# Fitting a nanobody to a DUF5678 protein

The site on this DUF5678 domain-containing protein mixes greasy side chains with acidic ones, spread across helices, strands and loops. A binder has to cover the first kind without burying the second away from water and hydrogen-bond partners. Ours is a 118-residue nanobody, numbered sequentially rather than by an antibody scheme.

Target: MVLQTKTLEERINEDFLWLSKNTPKLQESFQERWVAVVDKKVVGVGDDAKQAYNKAKETCPDKEPLLDFIPKKELLVLIL

Starting binder: QVQLVESGGGLVRPGGSLRLSCAASGSISSFDFMGWYRQAPGKQRELVARIFSWGETTYADSVKGRFTISRDNAKNAVYLQMNSLKPEDTAVYYCNAFRGGPTRADYWGQGTQVTVSS

The predicted pose of the binder on its target:
Amino acid sequence: MVLQTKTLEERINEDFLWLSKNTPKLQESFQERWVAVVDKKVVGVGDDAKQAYNKAKETCPDKEPLLDFIPKKELLVLIL
Amino acid sequence: QVQLVESGGGLVRPGGSLRLSCAASGSISSFDFMGWYRQAPGKQRELVARIFSWGETTYADSVKGRFTISRDNAKNAVYLQMNSLKPEDTAVYYCNAFRGGPTRADYWGQGTQVTVSS
Repeated sequence: MVLQTKTLEERINEDFLWLSKNTPKLQESFQERWVAVVDKKVVGVGDDAKQAYNKAKETCPDKEPLLDFIPKKELLVLIL
Repeated sequence: QVQLVESGGGLVRPGGSLRLSCAASGSISSFDFMGWYRQAPGKQRELVARIFSWGETTYADSVKGRFTISRDNAKNAVYLQMNSLKPEDTAVYYCNAFRGGPTRADYWGQGTQVTVSS
């Protein structure tokens, strides 16, 4: 008997959508750094993809994280 | 800037093998990971396999033990060896290359059709 709630593919897609919606908040803490996301939480941070991945595997060894780079927060020059 | 072109798709019987190739128009050494995704009619695109710049690989559960991803930086190519093919592997297979950082890039190929039919 196997109970399978989500596939790797489904989890990665959900975390990607979560990351996309939360990028402005994540930029406040992690801009210009790599993050590793598992189950809608940042579980690894690093200066390169490998560091973030390895940190996530220390915390969540049985799950494959979503890796992405958090871009610099851009200020619009003409905002007033 | 970088074009990705997939090849090697085709029609094969269940249990057969195919080898997909992804040729890049430029250097692939700067990408943090490259991979293969697939999309069957009426379904969402799904990850099949990913290879990181440090050599580690990730596979979807449905393909583990049957598919192998590899890369050749000198040839600017990524490969997917597909063995023991099943009808559920029928899909368009897309090559993807991702680089983060200040020069962020997320490139996709146009896809190659794989059909597994008895």

Every structure and binding change here is computed by a predictive model, not measured. Each mutant is compared with the parent sequence, the best design so far, and mutations always refer to the binder.

## E56D

Would E56D hurt binding?

Result: Yes, it is predicted to. In CDR2, E56 only grazes the target's Y53, yet shortening it by one carbon leaves no reliable pose. So light a contact hardly explains the loss.

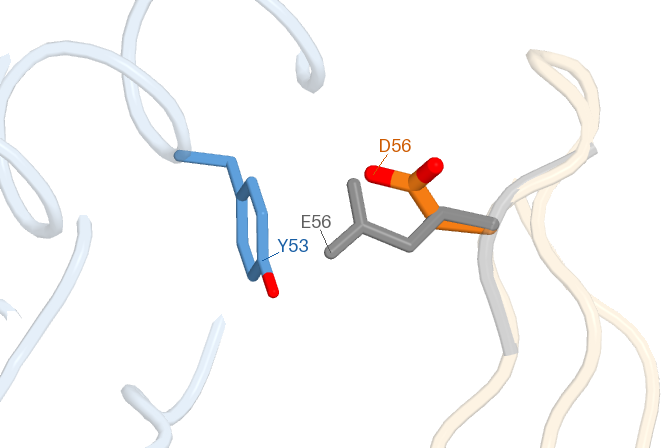
E56D overlaid on the parent's pose near Y53, with the old side chain gray, the new one orange and target residues blue. Dashes in these pictures mark polar contacts in a single prediction; some don't hold up in repeat predictions, and the text doesn't count them.

## F52R

Imagine a mutant differing only by F52R. How would its affinity compare?

Result: Predicted affinity is lower. F52 in CDR2 rests against the target's Y53 and L67, while the arginine mutant finds no convincing fit. A charged group probably suits this greasy patch poorly.

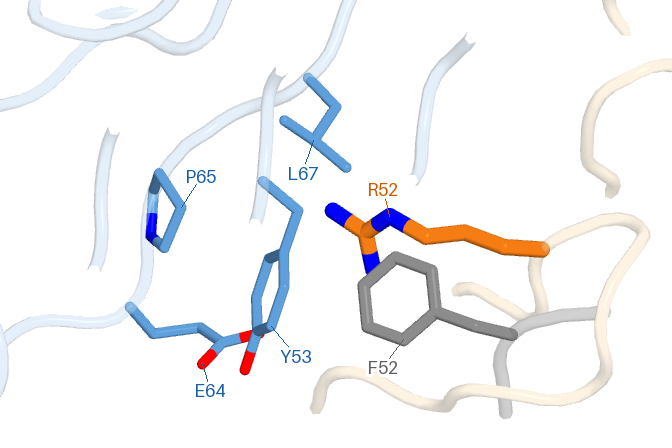
F52R beside target residues Y53, E64, P65 and L67.

## G100R

Does G100R loosen the binder's hold?

Result: No, the modelled hold is about the same. G100 in CDR3 brushes the target's W34 and F69. Arginine leans on W34 without evident benefit, so the parent stays.

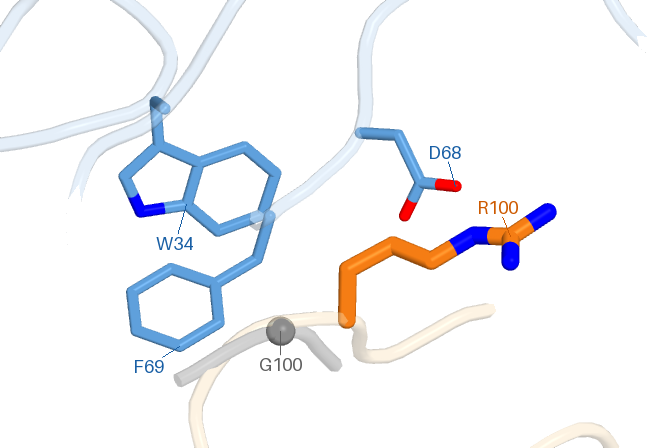
G100R near the target's W34, D68 and F69.

## W54F and P102G

What's the verdict on W54F with P102G?

Result: Unfavourable, with weaker predicted binding. W54 in CDR2 covers the target's A49, K50 and Y53, and P102 in CDR3 skims its F69. The mutant has no dependable pose, and either the smaller ring or a floppier loop could be responsible.

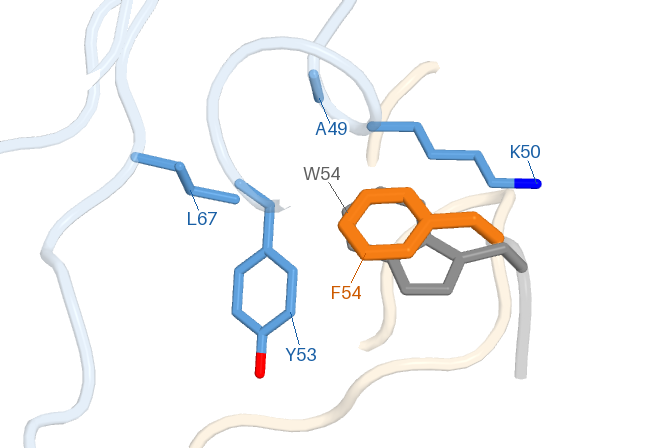
W54F beside target residues A49, K50, Y53 and L67.

## Y59T

Would Y59T weaken the interaction?

Result: No, the model suggests no real effect. Neither side chain at this CDR2 position touches the target steadily. The binder's R50 gains packing against the target's E64, but the mutation is not kept.

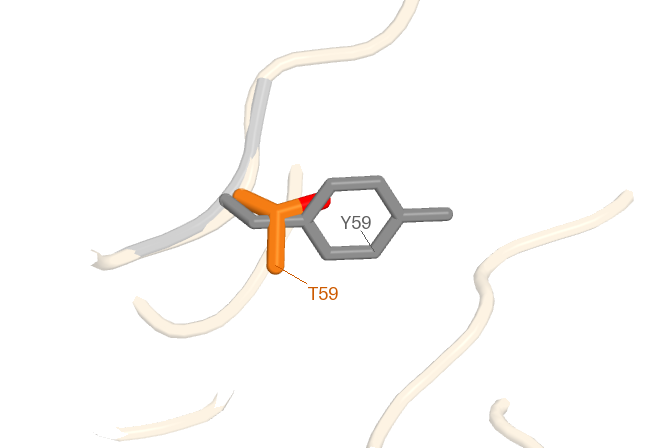
Y59T, with the old binder overlaid on the new pose and no target residue close enough to draw.

## G100R and G101Y

Suppose we combine G100R and G101Y. How would affinity compare?

Result: It is expected to fall. Both CDR3 glycines lightly touch the target's F69, and replacing them leaves the pose uncertain. Since G100R alone is neutral, suspicion falls on the tyrosine or the pairing.

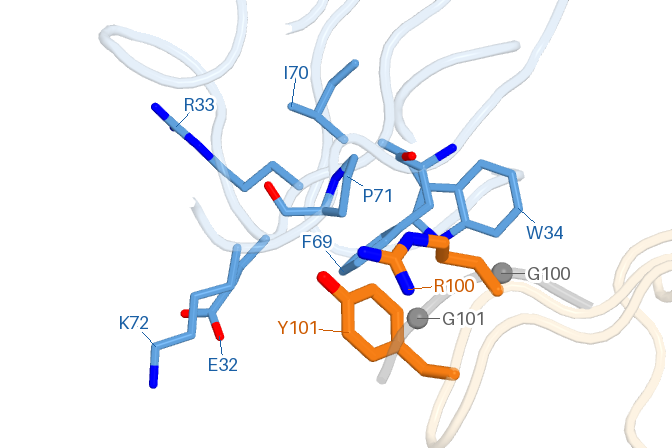
G100R and G101Y overlaid on the parent's pose, near target residues including W34, F69 and P71.

## S30G and D32E

Do S30G and D32E reduce the binder's grip?

Result: No, the predicted grip is firmer, and this becomes the parent sequence. In CDR1, position 30 makes no steady contact either way, and E32 sits against the target's W34 and A49 just as D32 does. Elsewhere, the binder's R50 and R104 gain hydrogen bonds to the target backbone at P65 and F69, respectively. Neither mutation can take sole credit.

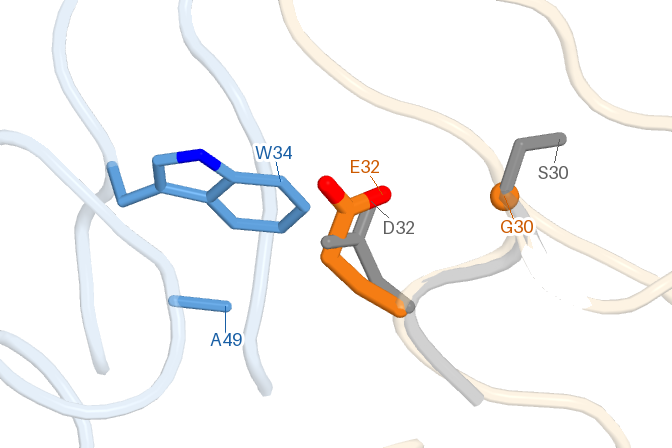
S30G and D32E, with the target's W34 and A49.

## E32K and F33Y

What's the verdict on E32K with F33Y?

Result: Strongly unfavourable in the model. Lysine reverses the charge beside the target's W34 and A49, while tyrosine adds a hydroxyl to a CDR1 ring that grazes its W34 and L67. No credible pose emerges, and the two effects cannot be separated.

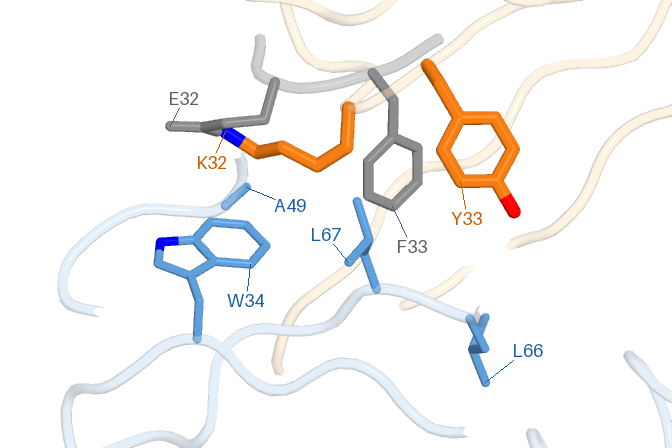
E32K and F33Y near target residues W34, A49, L66 and L67.

## E32L

Would E32L hurt binding?

Result: Yes, it is predicted to hurt badly. Leucine looks a natural partner for the target's W34 and A49, which E32 touches, but the mutant has no reliable pose. The position may need an acid, or dislike leucine's branched shape.

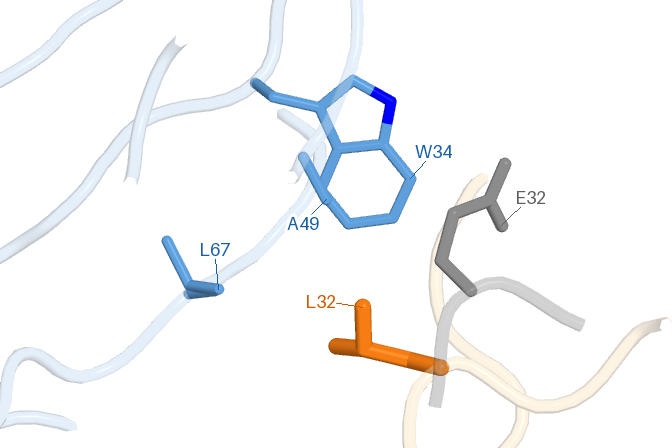
E32L beside the target's W34, A49 and L67.

## F98Y

Picture the parent with only F98Y changed. How would affinity compare?

Result: Predicted affinity is much higher, and F98Y is carried forward. F98 in CDR3 lies against the target's W34, D68 and F69. Tyrosine keeps the packing on both aromatics and hydrogen-bonds to D68 and the backbone of F69. Its hydroxyl likely satisfies polar groups that phenylalanine merely covers. The binder's D61 also gains contact with the target's L8.

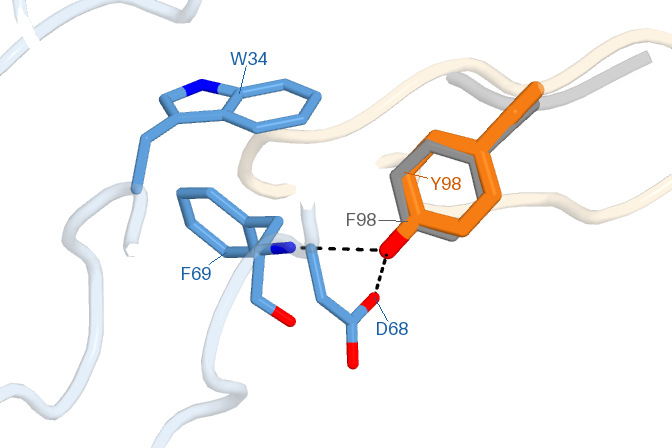
F98Y with target residues W34, D68 and F69.

## Y98W and R104M

Do Y98W and R104M loosen the hold?

Result: Yes, the computed hold is far weaker, with no trustworthy pose. Tryptophan lacks Y98's hydroxyl. Methionine cannot reproduce R104's salt bridge from CDR3 to the target's D68, or its hydrogen bond to the F69 backbone. D68 thus loses two partners at once, a plausible cause, though each mutation's share is unknown.

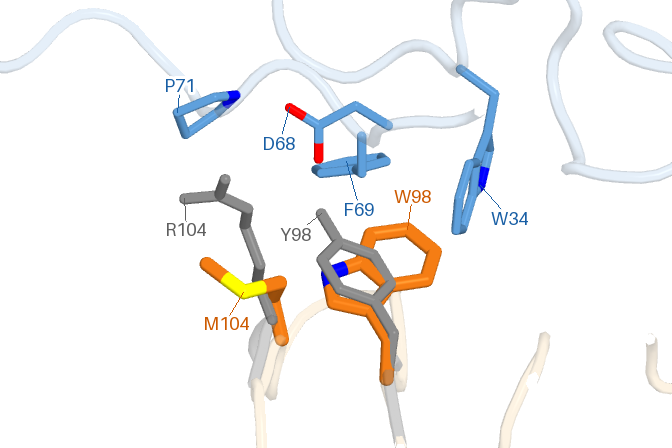
Y98W and R104M overlaid on the parent's pose, with the target's W34, D68, F69 and P71.

## F33Y

What's the verdict on F33Y alone?

Result: Unfavourable, with much weaker predicted binding. The ring trades light contact with the target's W34 and L67 for a brush with L66, and the pose shifts. The binder's E32 leaves the target's A49, and R45 replaces E46 against its E9, forming a salt bridge. Perhaps the hydroxyl cannot fit without displacing the binder.

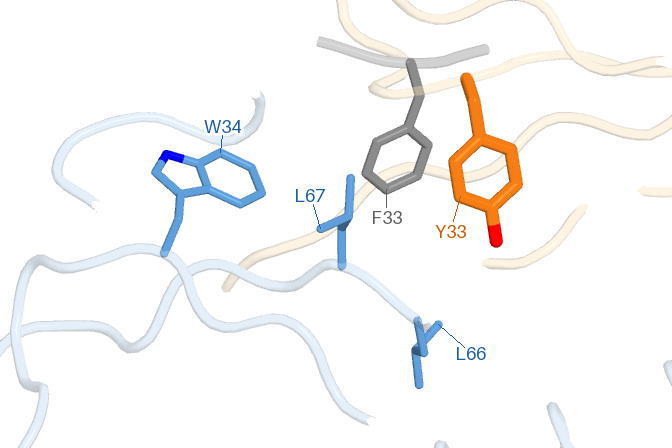
F33Y near target residues W34, L66 and L67.

## G101W

Would G101W harm binding?

Result: Yes, severely, the model predicts. G101 just reaches the target's F69, and with tryptophan there is no convincing pose. As with the earlier tyrosine, the loop may lack room for a ring or need glycine's flexibility.

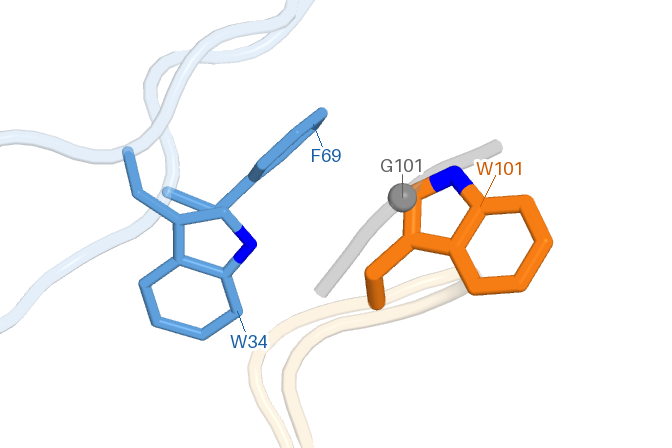
G101W near the target's W34 and F69.

## W54F

Imagine W54F on its own. How would affinity compare?

Result: Predicted affinity is far lower. In this parent, W54 spans the target's A49, K50, Y53 and L67, whereas phenylalanine yields no dependable pose. The smaller ring probably covers too little of that surface.

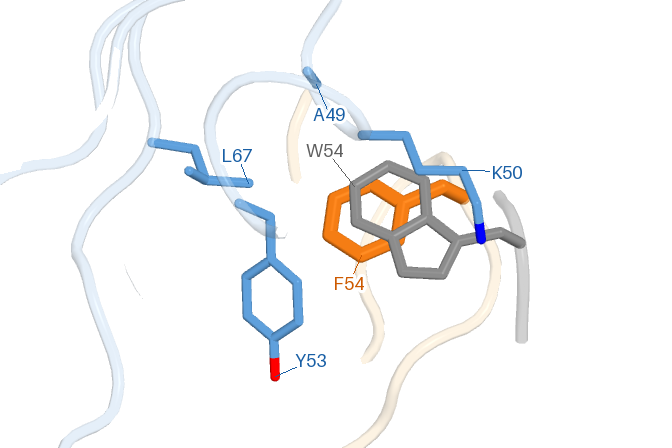
W54F with target residues A49, K50, Y53 and L67.

## E32D

Does E32D reduce the binder's hold?

Result: No, the modelled hold is firmer, so the original aspartate returns to the parent sequence. Both acids touch the target's W34 and A49, and the binder's F52 loses contact with its L67, so contacts do not explain the gain. S30G may have driven the earlier improvement, though F98Y has since changed the context.

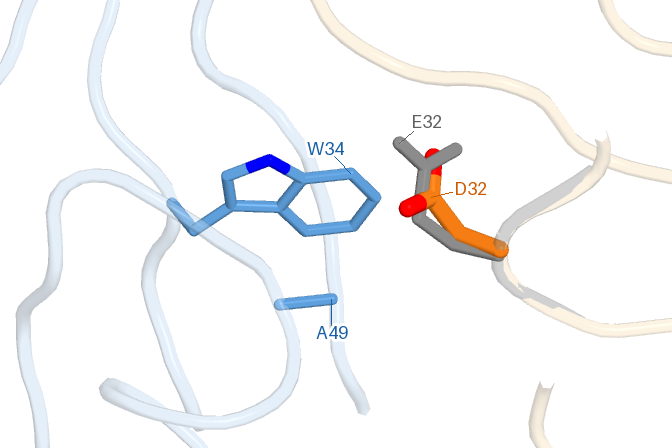
E32D beside the target's W34 and A49.

## F33Y and E56P

What's the verdict on F33Y with E56P?

Result: Unfavourable, as predicted binding weakens. Proline lies against the target's Y53, as E56 does in this parent, while Y33 grazes its L67 and no longer reaches W34. The binder's R45 loses a backbone hydrogen bond to the target's N13, although L47 and W54 gain packing. F33Y is suspect from its solo showing, but proline's role is unresolved.

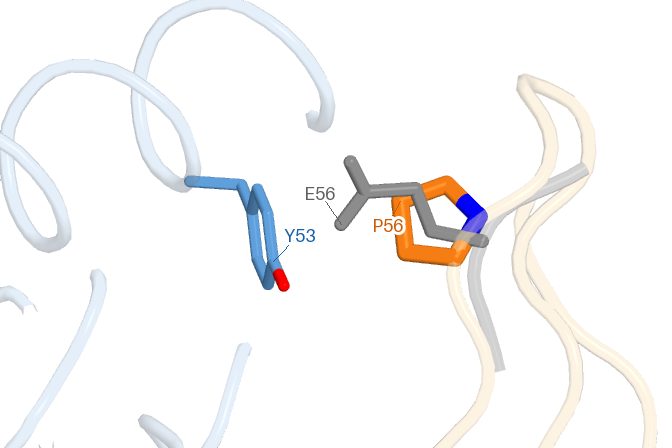
E56P beside the target's Y53.

## Y59I

Would Y59I hurt binding?

Result: No, the prediction is roughly unchanged, and the parent stays. Both side chains only skim the target's L8, and the binder's Q44 takes over from R45 in hydrogen-bonding to its N13. Position 59 appears peripheral.

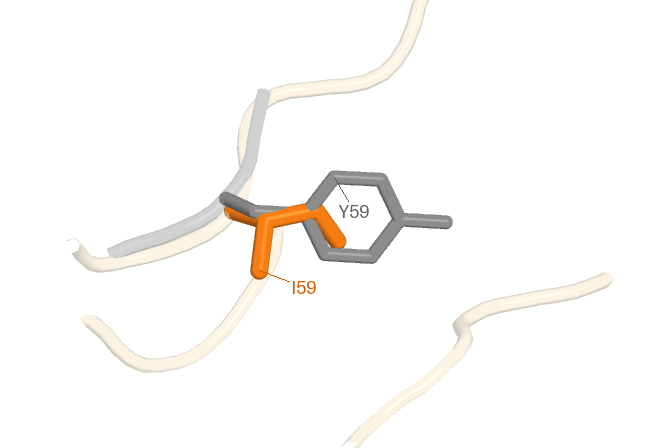
Y59I, with no target residue near enough to draw.

## Y98N

Suppose the only change is Y98N. How would affinity compare?

Result: It is expected to be far lower, and the pose becomes unreliable. Asparagine can hydrogen-bond, but probably lacks both the ring to cover the target's W34 and F69 and the reach to meet D68 as tyrosine does.

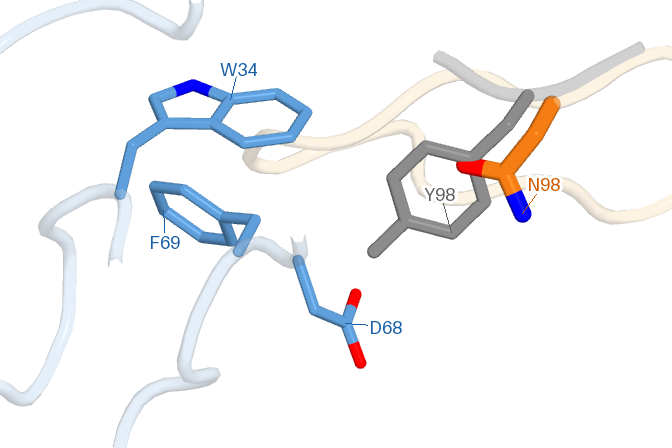
Y98N near target residues W34, D68 and F69.

## What this target wants

The best design differs from the start by S30G and F98Y. It has a confidently modelled interface and is predicted to bind far better.

Final binder: QVQLVESGGGLVRPGGSLRLSCAASGSISGFDFMGWYRQAPGKQRELVARIFSWGETTYADSVKGRFTISRDNAKNAVYLQMNSLKPEDTAVYYCNAYRGGPTRADYWGQGTQVTVSS

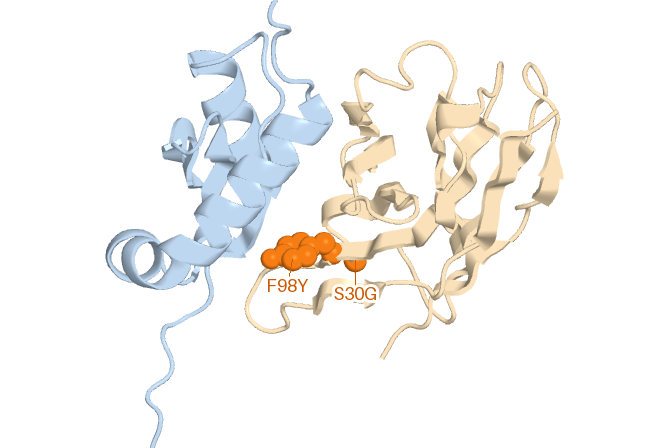
The final complex, with the target pale blue, the binder pale orange and side chains that differ from the start as orange spheres.

The predictions favor two aromatic anchors. Tyrosine at binder position 98 covers the target's W34 and F69 while hydrogen-bonding to D68 and the F69 backbone, polar groups that the binder's R104 also engages. Tryptophan at 54 covers the target helix at A49, K50 and Y53, supported by the binder's F52 and E56.

In CDR1, the model prefers aspartate at 32 and phenylalanine at 33. Positions 59 and 100 tolerate the substitutions tried. The changes to avoid, on these predictions, are shrinking either anchor, putting arginine at 52, shortening E56, replacing the acid at 32, adding a hydroxyl at 33 and placing a large ring at 101.